The target is a nucleotidyltransferase domain-containing protein from Candidatus Acetothermia bacterium.

Target sequence: MKANRSFEIAEIEKLGDVFRRYPGIRAVYLFGSAAVGHARSDSDIDLAIIPADTSIRDKKLDILGDLAARGYCDVDLVFIDESDLVLAYEAIRQNKMLYAVSDFDRGTTYSNIVRKYLDFEFFLRAQQEEYKRRAIGAKP

Starting sequence of the 86-residue minibinder: MSFREYLYYVSDSVVLFFVLYLKEYFGIDNISNYDDLDRFLNRNPEFFEIFRLFARFRRARKESGLLRKTPEDFFREFERWLRRRR

Computed backbone of the complex, before any changes:
Amino acid sequence: MKANRSFEIAEIEKLGDVFRRYPGIRAVYLFGSAAVGHARSDSDIDLAIIPADTSIRDKKLDILGDLAARGYCDVDLVFIDESDLVLAYEAIRQNKMLYAVSDFDRGTTYSNIVRKYLDFEFFLRAQQEEYKRRAIGAKP
Amino acid sequence: MSFREYLYYVSDSVVLFFVLYLKEYFGIDNISNYDDLDRFLNRNPEFFEIFRLFARFRRARKESGLLRKTPEDFFREFERWLRRRR
């Protein structure tokens, strides 16, 4: 018997029953306060979907309804998009995957998101420093 | 503030519950996604005012530890609260 420190085995199976109904879902990650084990009973549960295609976005209310029917009544559900690297990184950095299709490459997906985020963060930081020096001039 | 801007301040479950409230109390059953709701609220500003009050009431009940978990109980409490505000 396996004990789940963040989520119990029965909860993971119950969530899997919801997500597998939607072929547009490749994977689902838990993030935010629940992912670090500090969630209170009144805290929102943050879930991030890795889509198979963008049409799954039209099913958001259906997914939320299925979750609510199973007792998950305080959920935020986001869809990971390659153009929002900050959200993608925050969604996967604790690596708390609740669901995935059988051919989902968890390791490559994690590595790609982290690499793209770090490249973007470095570029953004360099641009911010150059802009400050040119536009206003920093005073000590 | 637009509905899209309001989404930064409310959980997705609040939006779900509001769609269910519209269906049960007003017979509005043609809202299947967030784009449908956005169009509906833009066309019906009186319902957007109700949405703002709905979200505010839910937050207050959650913060005070009095939030009802069943939709039906929550909707009844919201309706009673609306009437008392007037």

All structures and binding outcomes described here are computational predictions, not experimental measurements.

The first variant carries L16Q in helix 2 of the binder, where leucine rests against target L64 and G65. With this substitution, the binder is predicted to hold the target far less firmly, and the starting design remains the parent sequence. No reliable binding geometry emerges, probably because a polar amide is a poor replacement for leucine against this nonpolar stretch of target helix.

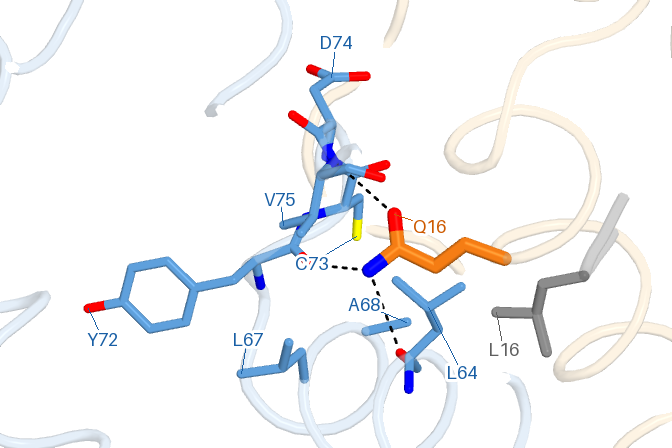
L16Q, with the old side chain in gray, the new one in orange and target residues, including L64, A68 and V75, in blue. Throughout, dashed lines are the polar contacts of just the one model drawn; the description keeps to bonds found in a majority of the models.

D12H, also in helix 2, replaces an aspartate that forms a salt bridge with target K60, lies against K60, L64 and the like-charged D76, and makes hydrogen bonds involving backbone atoms with V75, D76 and L77. Carrying D12H, the binder is expected to bind far worse than the parent sequence. It cannot be placed on the target with confidence. Histidine lacks the negative charge that complements K60, and its ring may fit poorly beside the target strand.

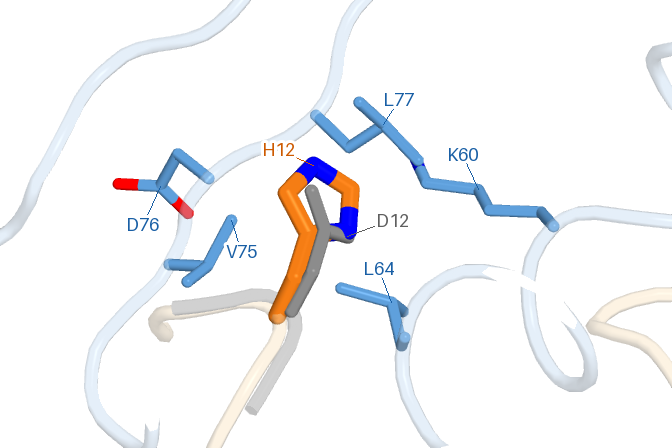
D12H, with the variant laid onto the earlier design's pose beside target K60, L64, V75, D76 and L77.

L67R alters a binder loop residue that only grazes target D74. Predicted binding moves downward relative to the parent sequence. The arginine forms a salt bridge with D74 and hydrogen bonds to the backbone of target S41 and S43, but binder D12 and S13 lose their backbone pairing with target V75, and S13 its bond to target C73. The new contacts seem to be worth less than those lost.

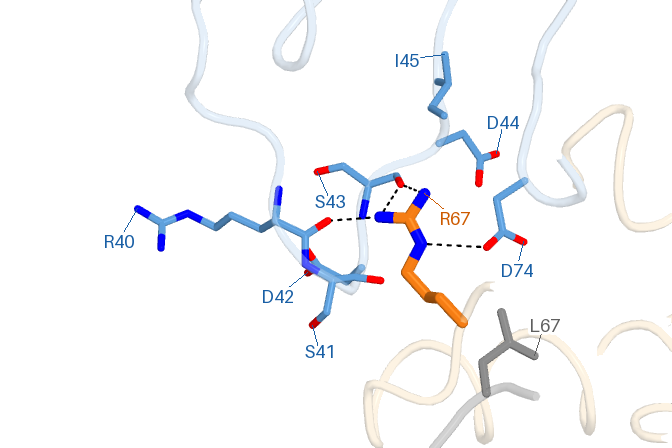
L67R, with the old binder laid onto the new pose, near target S41, D42, S43, D44 and D74.

S32K lengthens a binder loop residue that has only marginal contact with target D58 and L61. With S32K, the modelled binder holds the target more firmly, and this variant becomes the parent sequence. The lysine remains peripheral, while binder F17 gains packing against target A68. A positive charge near D58 may help, although no salt bridge appears and the contacts do not clearly explain the gain.

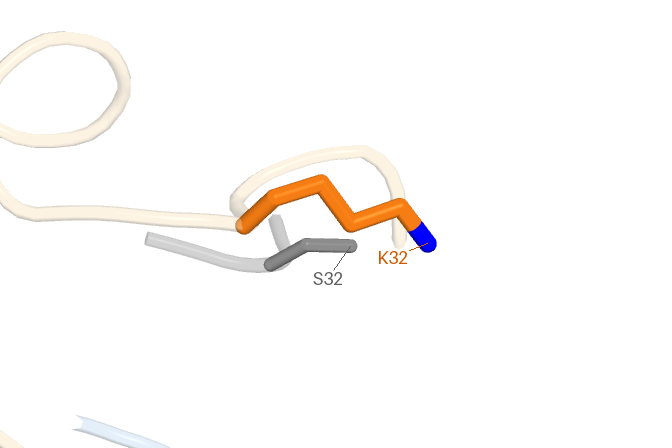
S32K, with no target residue close enough to be drawn.

S11E changes a binder loop serine that brushes target D44, D74, V75 and D76. The variant is predicted to bind far worse than the parent sequence. The glutamate sits close to the like charge of D44, and binder D12 and S13 lose their hydrogen bonds to the V75 backbone. Repulsion from this acidic patch plausibly disturbs the neighbouring backbone pairing.

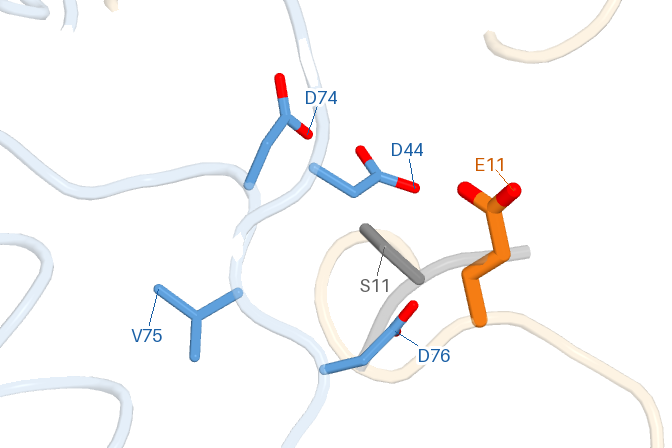
S11E beside target D44, D74, V75 and D76.

L16T replaces the helix 2 leucine, which in the present parent sequence contacts target L61, L64 and G65. Computed binding falls sharply, and no dependable pose is found. Threonine is short, polar and branched near the backbone, so it probably covers the patch poorly and may also weaken the binder helix.

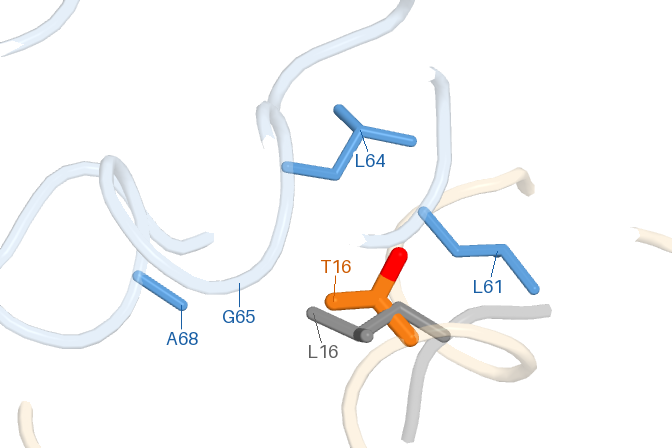
L16T beside target L61, L64, G65 and A68.

R58Y, in binder helix 4, replaces an arginine that forms a salt bridge with target D74 and a hydrogen bond to the backbone of target C73. With R58Y, the predicted hold on the target is much weaker. Tyrosine offers a hydrogen bond to D74 but neither original interaction. Binder D12 and S13 also lose their backbone pairing with target V75, and S13 its packing on D74, suggesting that the arginine helps keep helix 2 seated.

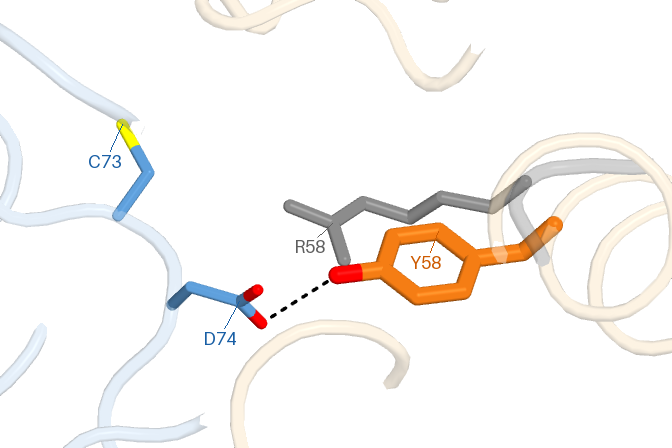
R58Y beside target C73 and D74.

L16H puts an imidazole ring where the binder's leucine meets target L61, L64 and G65. Carrying L16H, the binder is expected to bind worse than the parent sequence. Histidine retains contact with L64 and G65 but not L61. Its small, polar ring appears to be only a partial substitute for the hydrocarbon surface of leucine.

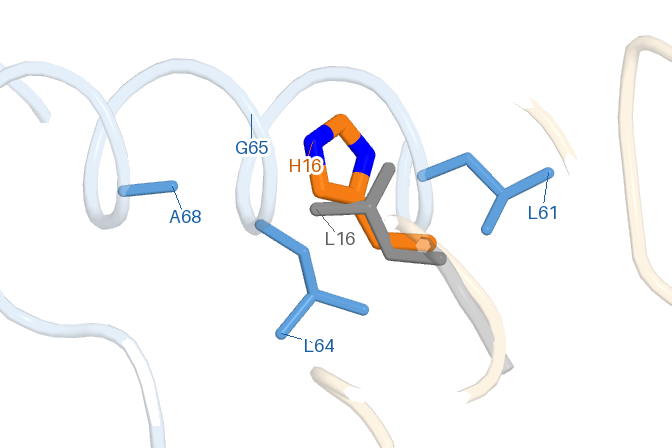
L16H beside target L61, L64, G65 and A68.

L16M exchanges the same leucine, packed against target L61, L64 and G65, for an unbranched nonpolar residue. Modelled binding moves downward. Methionine keeps these contacts, while binder V19 gains packing on L61 and binder Y34 loses it on target K60. The contacts give no clear explanation, though ordering a more flexible side chain may carry a cost.

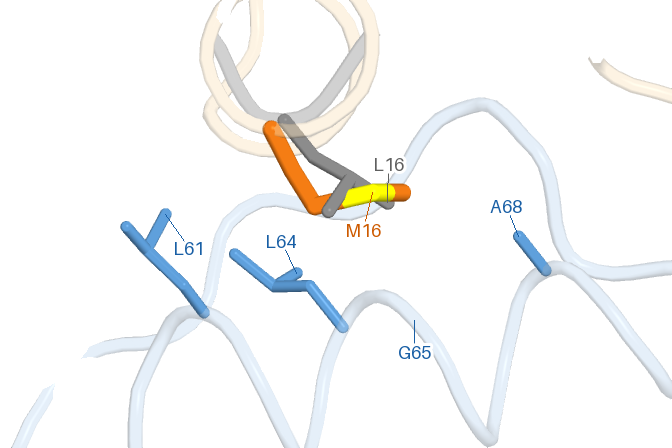
L16M beside target L61, L64, G65 and A68.

K62F, in binder helix 4, replaces a lysine that forms salt bridges with target D44 and D74, lies against D42 and D74, and donates a hydrogen bond to the D42 backbone. With K62F, the binder is predicted to hold the target far less firmly. Phenylalanine scarcely reaches D42, the pose shifts, and binder D12 and S13 lose their hydrogen bonds to target V75. Binder R58 gains a salt bridge with D44, apparently too little to offset the loss of a positive charge among the aspartates.

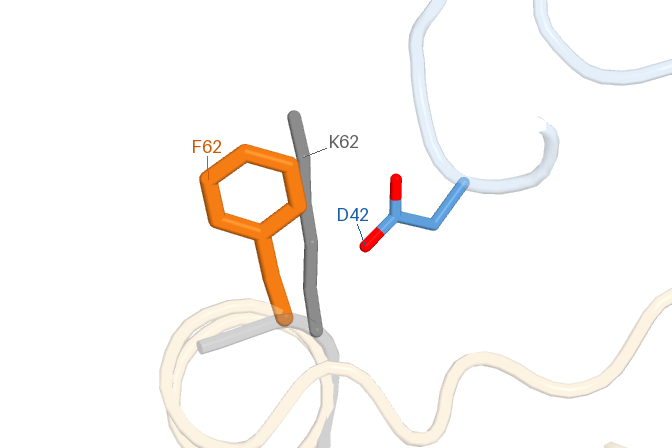
K62F, with the old binder laid onto the new pose, near target D42.

K69E reverses the charge of a binder loop residue in slight contact with target C73. The variant is computed to bind about as well as the parent sequence, which is retained. The glutamate only skims target A3 and N4, so charge at this peripheral position seems to matter little.

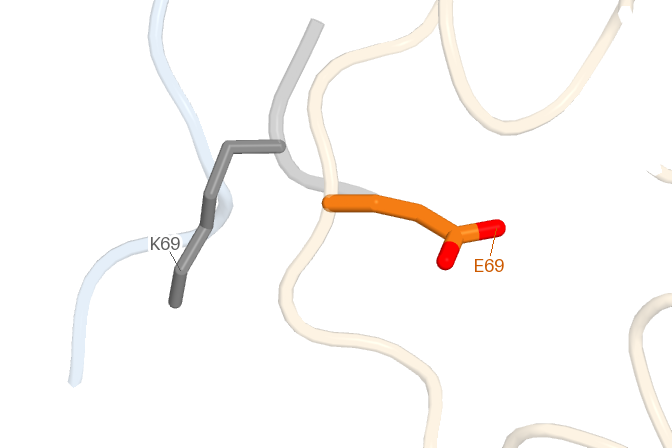
K69E, with no target residue near enough to be shown.

F17W enlarges an aromatic residue of binder helix 2 that sits against target A68 and C73. Predicted binding drops steeply relative to the parent sequence. Tryptophan stays on C73 and adds a hydrogen bond to its backbone, but loses A68. The larger ring probably cannot settle into the space that phenylalanine occupies.

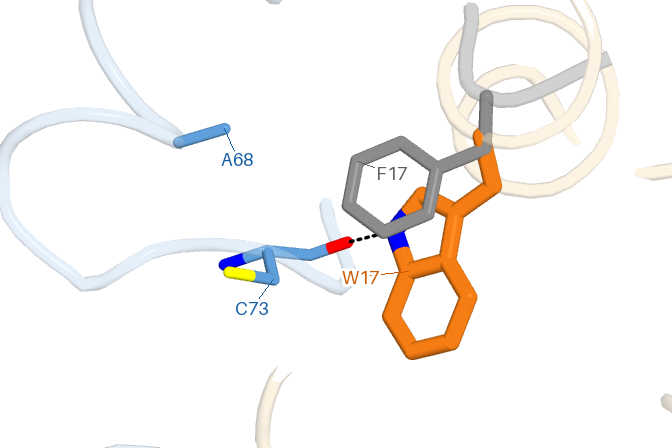
F17W beside target A68 and C73.

F17G removes the same binder side chain from its place against target A68 and C73. With F17G, the modelled hold on the target is far weaker. Glycine makes no lasting contact, binder D12 and S13 lose their backbone pairing with target V75, and binder R58 loses its bond to C73. The phenyl ring likely supports these surrounding interactions, and glycine may also loosen the helix.

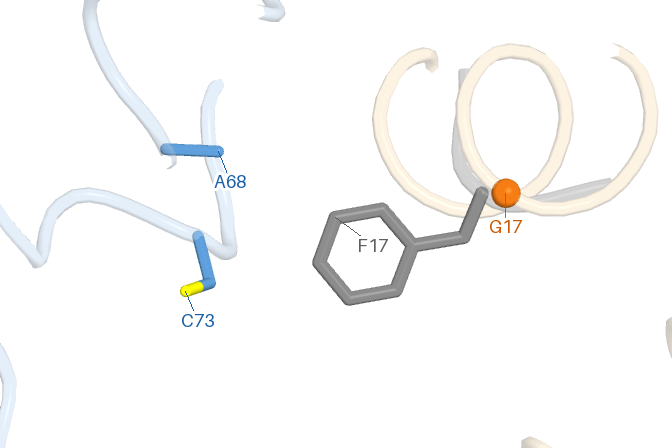
F17G beside target A68 and C73.

V10L enlarges a binder loop residue that makes only glancing contact with target D76. Carrying V10L, the binder is expected to bind worse than the parent sequence. Leucine engages D76 no more than valine does, while packing is lost between binder F17 and target A68 and between binder K62 and target D74. The effect therefore appears to be indirect.

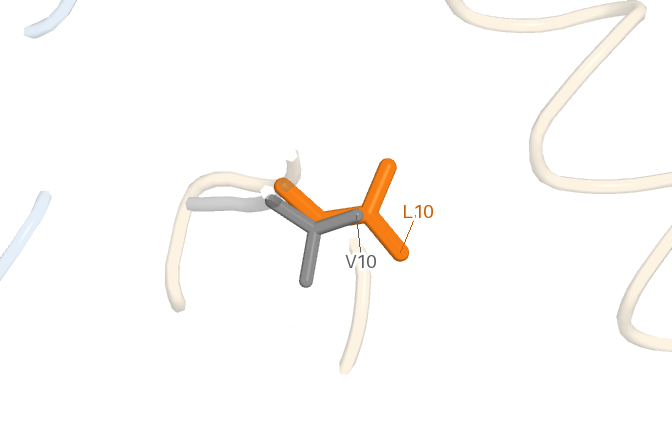
V10L, with no target residue close enough to be drawn.

V19Q introduces an amide into binder helix 2, where valine lightly touches target L61. Computed binding moves far downward. Glutamine does pack against L61, but binder D35 comes near the like-charged target D58, binder D12 and S13 lose their backbone pairing with target V75, and S13 no longer rests on target D74. A longer, polar side chain against leucine may nudge the binder out of alignment.

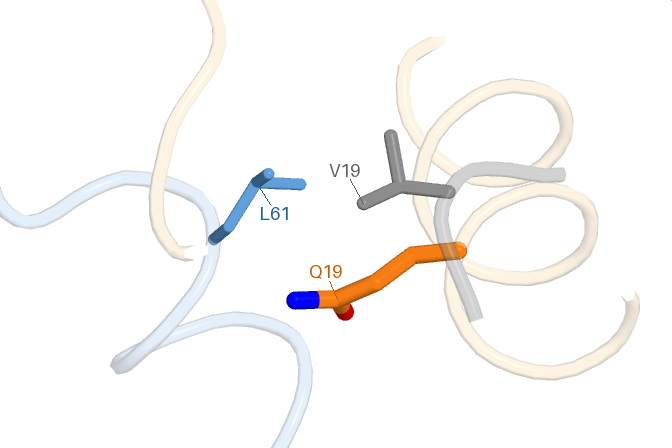
V19Q beside target L61.

K69P places proline at the binder loop position where lysine just reaches target C73. With K69P, the binder is predicted to hold the target more firmly, and the substitution joins S32K in the parent sequence. Proline has no persistent contact with the target, so contacts do not explain the result. Since glutamate here makes little difference, stiffening of the loop is a likelier cause than removal of the positive charge.

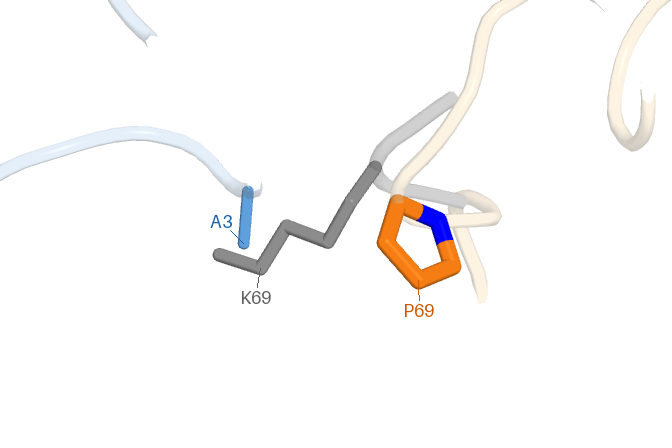
K69P near target A3.

L16Y introduces a phenol ring into binder helix 2, where leucine now contacts target L64 and G65. The variant is predicted to bind better than the parent sequence and replaces it. Tyrosine extends across target L61, L64, G65 and A68, and binder V19 gains packing on L61. A broad, rigid and largely nonpolar ring probably suits the shallow surface around G65 better than the smaller or more flexible residues tried here.

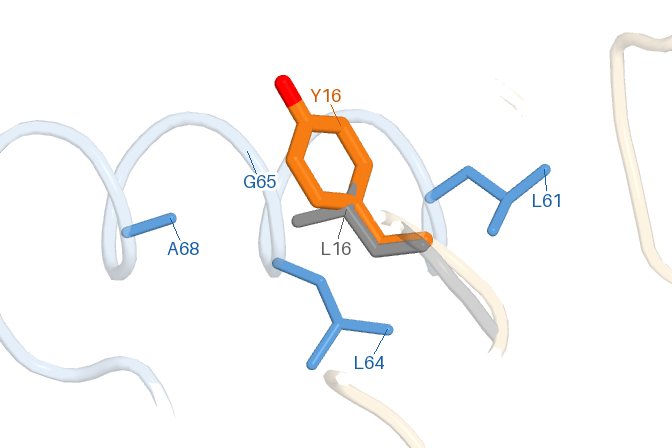
L16Y beside target L61, L64, G65 and A68.

K62N substitutes a neutral amide for the binder lysine that bonds to the backbone of target D42 and pairs with target D44 and D74. Predicted binding falls far below that of the parent sequence. Asparagine makes only faint contact with D42 and D74, and binder F17 loses its packing on target A68. Together with K62F, this suggests that the site needs reach and positive charge, which neither bulk nor polarity alone replaces.

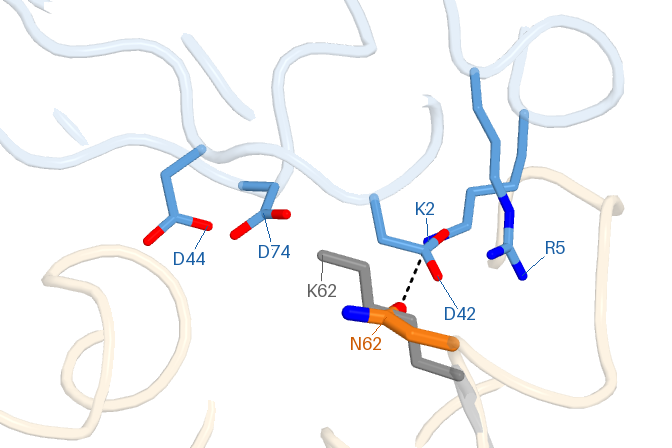
K62N beside target K2, R5, D42, D44 and D74.

The best design overall carries L16Y, S32K and K69P, and its predicted binding is far better than that of the starting design, with a confidently modelled interface.

Final sequence: MSFREYLYYVSDSVVYFFVLYLKEYFGIDNIKNYDDLDRFLNRNPEFFEIFRLFARFRRARKESGLLRPTPEDFFREFERWLRRRR

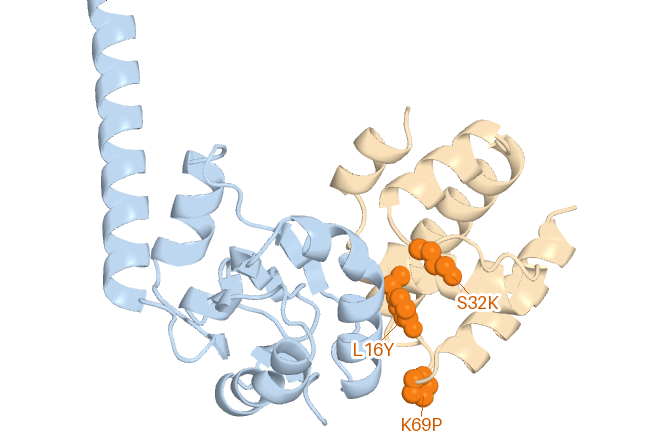
The whole final complex, with the target in pale blue, the binder in pale orange and the side chains that differ from the start as orange spheres.

The predictions favor a binder that pairs with the target strand around V75. Binder D12 and S13 supply this backbone pairing, with the aspartate also forming a salt bridge to target K60, and its loss recurs among variants predicted to bind less well. Beside the strand, the acidic target residues D42, D44 and D74 are best met by long, positively charged side chains, here binder R58 and K62. Neutral replacements at these positions, histidine at binder position 12 and an added negative charge at position 11 are all strongly disfavored.

Along the target helix, the predictions favor well-fitted nonpolar surfaces. Tyrosine at binder position 16 covers target L61, L64, G65 and A68, and phenylalanine at position 17 spans target A68 and C73. Binder V19 and Y34 add packing around target L61, and binder N33 forms a hydrogen bond to target D58. Small polar or flexible residues at position 16, tryptophan or glycine at 17, and glutamine at 19 are best avoided. In the binder loops, lysine at 32 and proline at 69 are favored despite little direct contact, whereas leucine at 10 and arginine at 67 are not. New contacts at the periphery are not predicted to help when they come at the expense of the central backbone pairing.